The target is an FprA family A-type flavoprotein from an Archaeoglobi archaeon.

Target sequence: MRVLIAYDSVSGNTEKIAEILQESLRNLGMEVILRRAKEVTAEEIEESDALLIGTPTHNRSPTLQIRGLLKRMEGLKLSGKPGASFGSFGWSGEAPWLVRNAMKALKMNVMEESLRIKREPSEEDIEECRKFAEKFVEFVKN

Starting binder: MTKEEIEAEMESIDNYTYDIYYAVAGLQDFAKFFLGDKKIANELEKIKESLVEILKILDKIDKALN

In silico complex, binder last:
Amino acid sequence: MRVLIAYDSVSGNTEKIAEILQESLRNLGMEVILRRAKEVTAEEIEESDALLIGTPTHNRSPTLQIRGLLKRMEGLKLSGKPGASFGSFGWSGEAPWLVRNAMKALKMNVMEESLRIKREPSEEDIEECRKFAEKFVEFVKN
Amino acid sequence: MTKEEIEAEMESIDNYTYDIYYAVAGLQDFAKFFLGDKKIANELEKIKESLVEILKILDKIDKALN
């Protein structure tokens, strides 16, 4: 089972979360493809069994690159594809919820919980990332 | 200045820094792919690196306040 992690990151905090999720999902037996959002292809998205989208929150919004990815996804056949969102934030943290809602609008099968980590992941946050990965695998398998 | 006012100003700096980062990234793509100008693209990379350092400084200040 292949999980695609598509993310954008400026300061590196969302990238750290993506890397922790990649390791956690691989330890749970998943094949994981990690891509920056501007580099991910339509083929990679459609061929994946599940999709995680990661974005920091700036100006209460996903990044420009993630908004562009979501726009490109409108032309793809994603109905029923399992998905979830994640990201780091400094202040408000809405972007993963906005991405979740966008994936729902694309008719994906989206896990309601988004993973939101304030700034650089702490040791406690690493454990939260692992728990999120476990929930996502269970969600994808059901 | 209250703690809330300081945090609001820091959030504003974060947002401006982020907006500048993506404007510079767009100019860098133009320099690389349309102009083929590696020298300009390298200078823009240095600016992007400075903007990332500003974001890291904001994170440190926020941790010190909270």

All structures and binding outcomes described here were computed, and none was measured.

The first round changed Asp14 to His in the binder's first helix. The aspartate had hydrogen-bonded to the target's His58 and rested against its Trp91. With this mutation, the modelled complex seemed more loosely bound, and the starting design remained the running best. The binder could no longer be placed reliably, perhaps because a bulkier, largely neutral ring fitted poorly beside these aromatic residues.

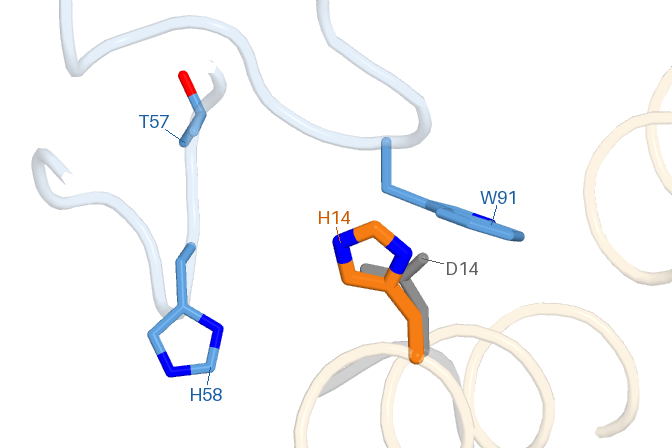
Asp14 to His near Thr57, His58 and Trp91, with the old side chain in gray, the new one in orange and target residues in blue. Throughout, dashed lines are the polar contacts of just the one model drawn; a bond that most other predictions lack is treated as absent in the text.

In the second helix, Lys56, which only grazed the target's Ser11, was changed to Arg. This was expected to leave the strength of the complex about the same, and lysine stayed. Arginine also just brushed Ser11, so one long, positive side chain apparently served as well as the other.

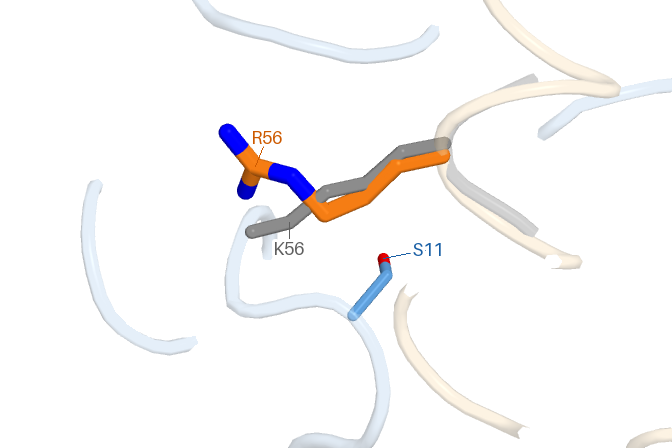
Lys56 to Arg beside the target's Ser11.

The next round changed Leu55 to Arg, where the leucine had lain against the target's loop residues Val10 and Ser11. If this mutation were made, binding would probably be severely compromised, so it was set aside. No dependable binding arrangement emerged. A long, charged side chain was likely a poor partner for the nonpolar valine.

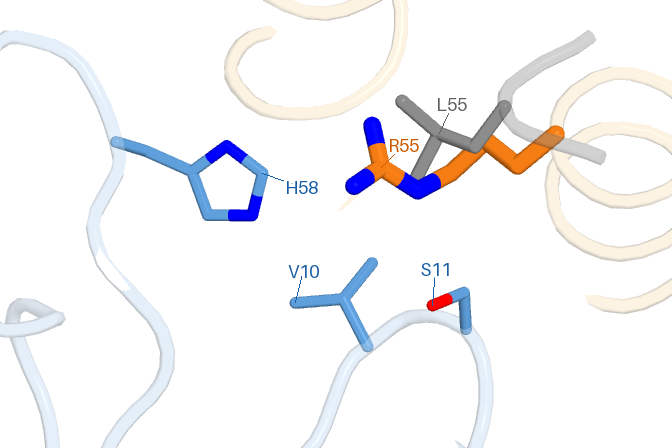
Leu55 to Arg near the target's Val10, Ser11 and His58.

The same contact was probed by changing Leu55 to Gln. The predicted complex again seemed looser, and leucine was retained. The binder's placement was once more uncertain. Since a neutral amide also fell short, the position appeared to need a hydrophobic side chain, beyond simply an uncharged one.

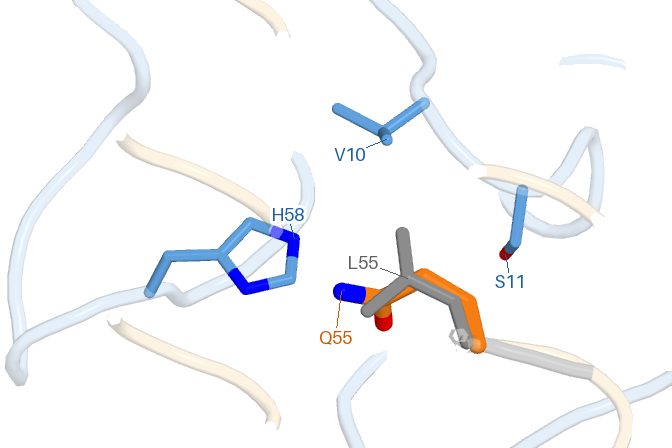
Leu55 to Gln near the target's Val10, Ser11 and His58.

Ala25, in the first helix, had no consistent contact with the target and was changed to Glu. This was expected to strengthen the complex, and the design became the running best. The longer side chain reached a hydrogen bond with the target's Gln65, a plausible source of the gain. The binder's Asn15 also engaged the target's His58 and its Tyr18 met the target's Pro56, while Asp14 gave up its bond to His58.

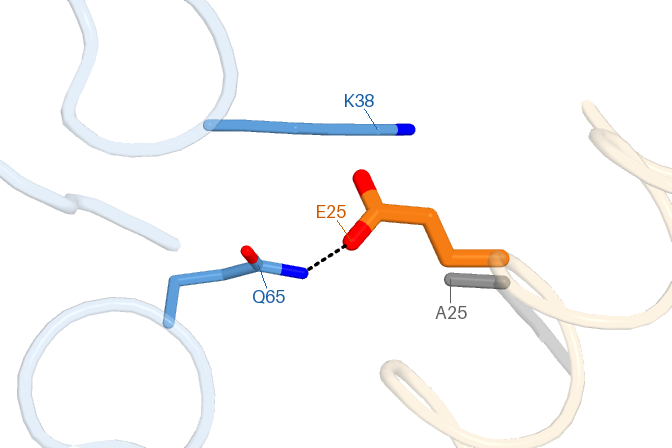
Ala25 to Glu near the target's Lys38 and Gln65.

The following round changed Tyr18 to Phe, at a ring that touched the target's Val10, Pro56 and His58. Binding would probably suffer, by this prediction, and tyrosine stayed. Phenylalanine kept Val10 and His58 but lost Pro56, and the binder's Asp62 lost a contact with the target's Trp91. The hydroxyl may have helped to seat the ring, although it had shown no hydrogen bond.

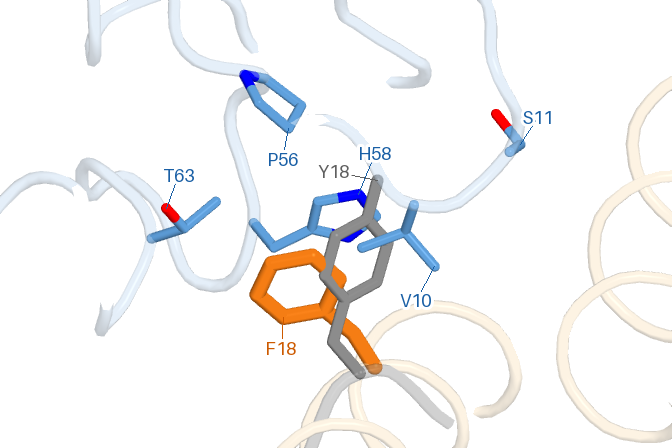
Tyr18 to Phe among the target's Val10, Ser11, Pro56, His58 and Thr63.

Asn15, which lay along the target's His58 and Asn59 and hydrogen-bonded to both, was changed to Trp. The modelled complex seemed less tightly bound, and the mutation was dropped. Tryptophan merely leaned on Asn59, while the binder's Tyr18 and Tyr22 lost the target's Pro56 and Gln65, respectively. A large ring apparently could not replace a small amide's bonds to this loop.

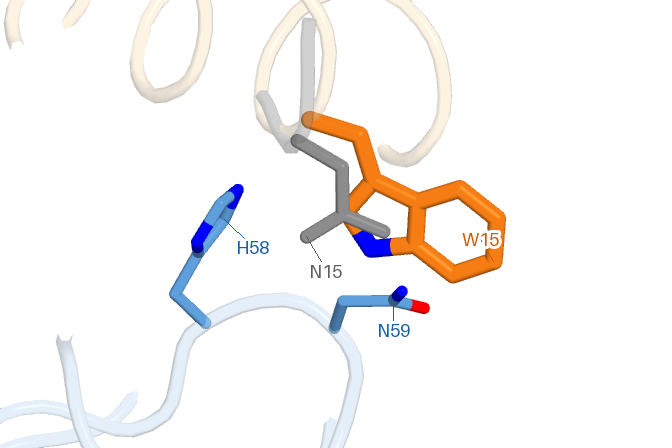
Asn15 to Trp beside the target's His58 and Asn59.

Near the start of the first helix, Glu7 only skimmed the target's Trp91 and was changed to Ser. A stronger complex was expected, and this became the running best, carrying Ser7 and Glu25. The serine formed hydrogen bonds with Trp91, including one involving backbone. Its short hydroxyl side chain probably allowed a closer approach than glutamate had.

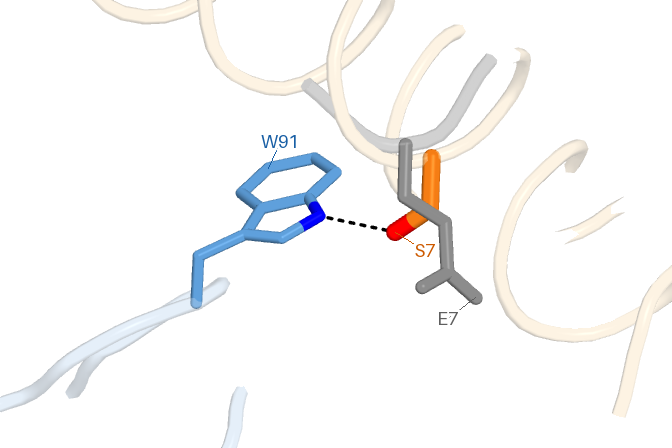
Glu7 to Ser beside the target's Trp91.

Next, Tyr21 to Ile altered a first-helix residue that rested on the target's Val10. Predicted binding was greatly impaired, so tyrosine remained. Isoleucine hardly reached Val10; the binder's Asn15 lost the target's His58, which bonded to Asp14 again, and Tyr18 lost the target's Pro56. Hydrophobic character alone seemed insufficient without the ring's reach and breadth.

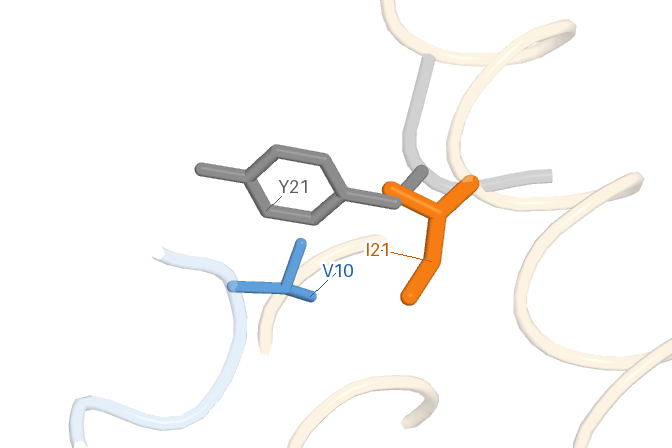
Tyr21 to Ile beside the target's Val10.

Val52, which met the target's Val10 from the second helix, was changed to Ala. With this mutation, the computed complex seemed more tightly bound, and Ala52 joined Ser7 and Glu25 in the running best. Alanine still touched Val10, and the binder's Lys56 settled against the target's Ser11, although Tyr22 left Val10. The smaller side chain may have let the helix sit closer to the loop.

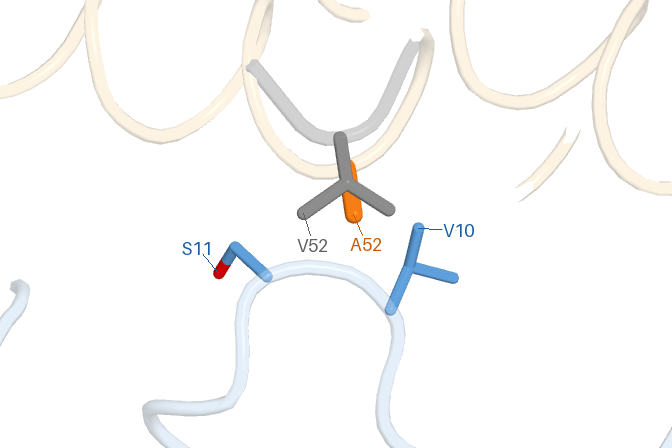
Val52 to Ala near the target's Val10 and Ser11.

By this stage the binder's Glu25 lay against the target's Lys38 and formed a salt bridge with it, besides bonding to Gln65. Glu25 to Asn was expected to weaken the complex greatly and was not adopted. The shorter, neutral asparagine scarcely met either partner, suggesting that reach, negative charge or both mattered here.

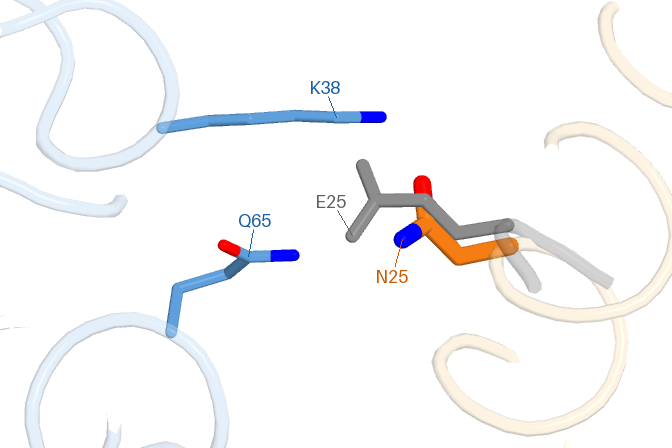
Glu25 to Asn near the target's Lys38 and Gln65.

One helical turn along, Asp29, which also formed a salt bridge with the target's Lys38, was changed to Glu. Binding would probably be compromised, and aspartate was kept. Glutamate made only glancing contact, the binder's Glu25 lost its packing against Lys38, and the binder's Lys48 came close to that like charge. With the acid preserved, the extra length was the likely problem.

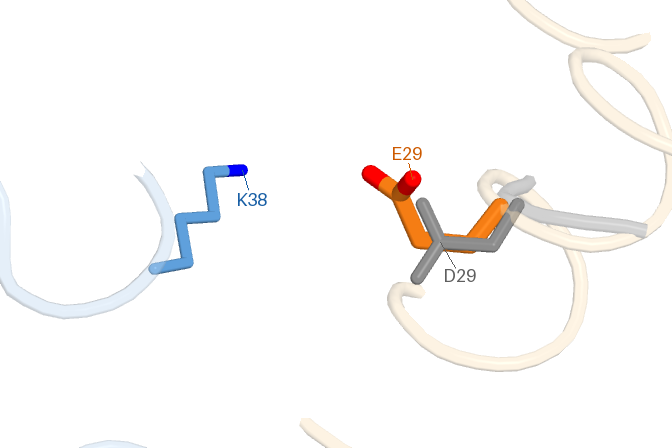
Asp29 to Glu beside the target's Lys38.

Another round changed Asp19 to Leu in the first helix, where the aspartate hydrogen-bonded to the target's His58. The modelled complex seemed looser, and the running best stood. Leucine found no lasting partner, and the binder's Asn15 lost His58 and a bond to the target's Asn59. New contacts from Asp14 to His58, and from Tyr18 to the target's Thr63 and Leu64, apparently did not make up for the disturbed polar network.

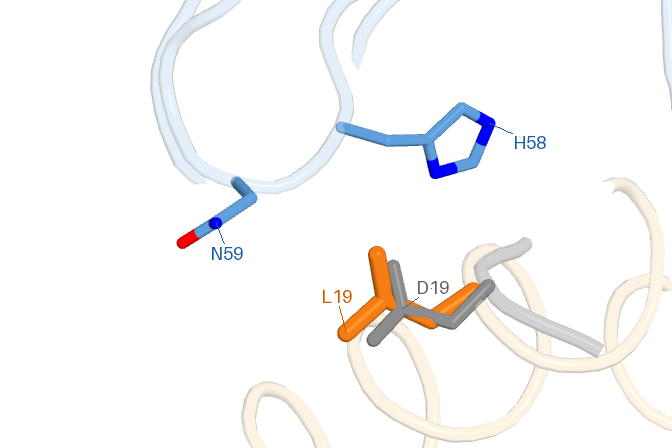
Asp19 to Leu near the target's His58 and Asn59.

Lys56, now resting against the target's Ser11, was changed to Tyr. This was expected to weaken the complex, so lysine stayed. Tyrosine held no steady contact with the target. Given the earlier tolerance of arginine, the position may have preferred a flexible, positive side chain to a rigid ring.

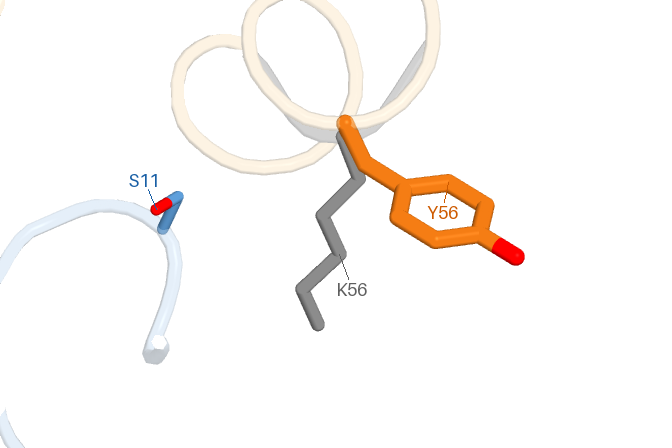
Lys56 to Tyr beside the target's Ser11.

Ser7 to Glu restored the original residue at the position that hydrogen-bonded to the target's Trp91. Predicted binding declined, and serine was retained. Glutamate again only skimmed the tryptophan, supporting the inference that serine's bonds were useful, this time with Ala52 present.

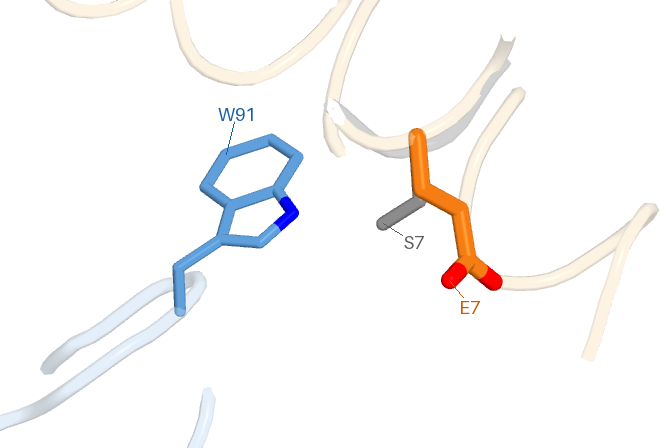
Ser7 to Glu beside the target's Trp91.

Glu11, a first-helix residue lying against the target's Trp91, was changed to Val. The computed complex seemed more loosely bound, and glutamate stayed. Valine still touched Trp91, but the binder's Asn15 lost a bond to the target's Asn59, and Glu25 its packing against the target's Lys38. The local contact did not explain the result, though valine's low helix propensity may have contributed.

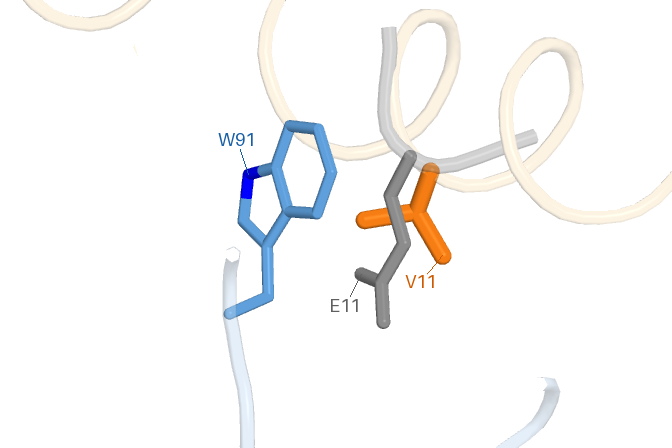
Glu11 to Val beside the target's Trp91.

Late in the second helix, Asp62 lay against the target's Arg119 and formed a salt bridge with it. Asp62 to Ile was expected to weaken the complex markedly and was discarded. Isoleucine still touched the arginine but could not pair with its charge, the likeliest cause. The binder's Met10 also lost the target's Trp91.

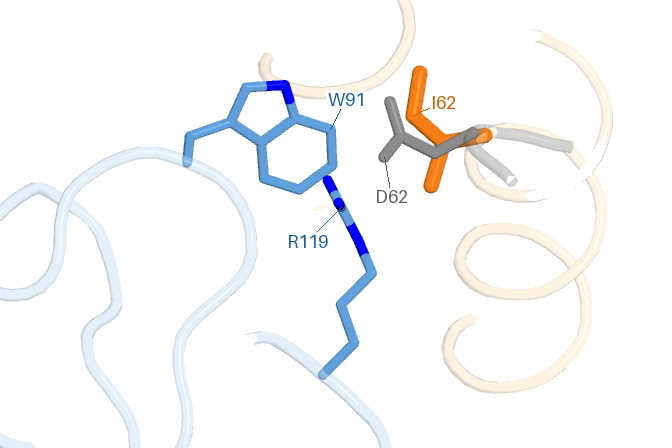
Asp62 to Ile near the target's Trp91 and Arg119.

Asn15, still bonded to the target's His58 and Asn59, was changed to Gln. If this mutation were made, binding would probably be poorer, so asparagine remained. Glutamine kept only the backbone hydrogen bond with His58, and the binder's Glu25 lost its packing against the target's Lys38. As with tryptophan, a larger side chain seemed unable to reproduce asparagine's fit.

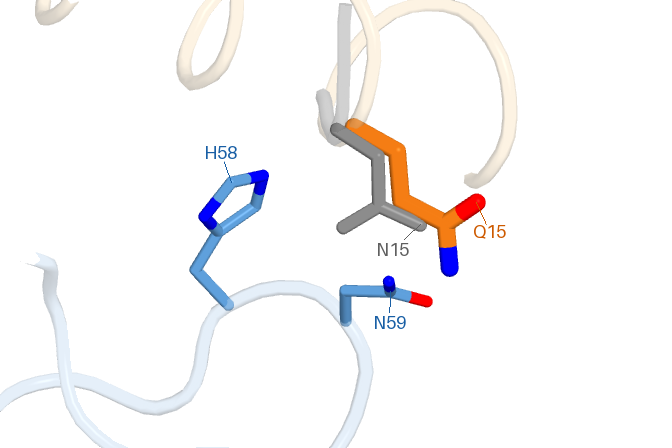
Asn15 to Gln beside the target's His58 and Asn59.

The best design overall combined Glu7 to Ser, Ala25 to Glu and Val52 to Ala. It was predicted to bind far better than the starting design, with a confidently modelled interface.

Final binder: MTKEEISAEMESIDNYTYDIYYAVEGLQDFAKFFLGDKKIANELEKIKESLAEILKILDKIDKALN

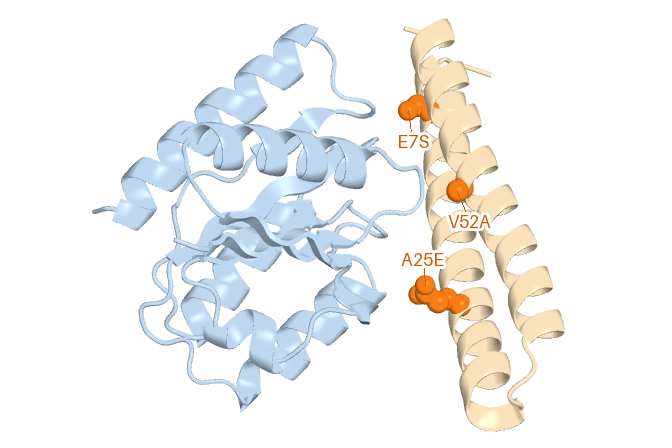
The final complex, with the target in pale blue, the binder in pale orange and the side chains that differ from the start as orange spheres.

Around the target's Val10 and Ser11, the predictions favored well-sized packing residues in the binder: tyrosines at 18 and 21, leucine at 55, a small alanine at 52 and a flexible, basic residue at 56. The target's His58 and Asn59 were best served by the short polar side chains of Asn15 and Asp19, and its Trp91 by Ser7, Glu11 and Asp14. The target's positive charges called for acids, with Glu25 and Asp29 at Lys38 and Asp62 at Arg119. The binder's Met10 (against Trp91), Tyr22 (bonded to Asp8) and Asp59 (paired with Asn13 and Arg119) also formed part of the interface, but were never varied. The predictions argued against polar residues at 55, trading the tested tyrosines for smaller side chains, removing the acids, and lengthening the side chains at 15 or 29, even when their chemistry was preserved.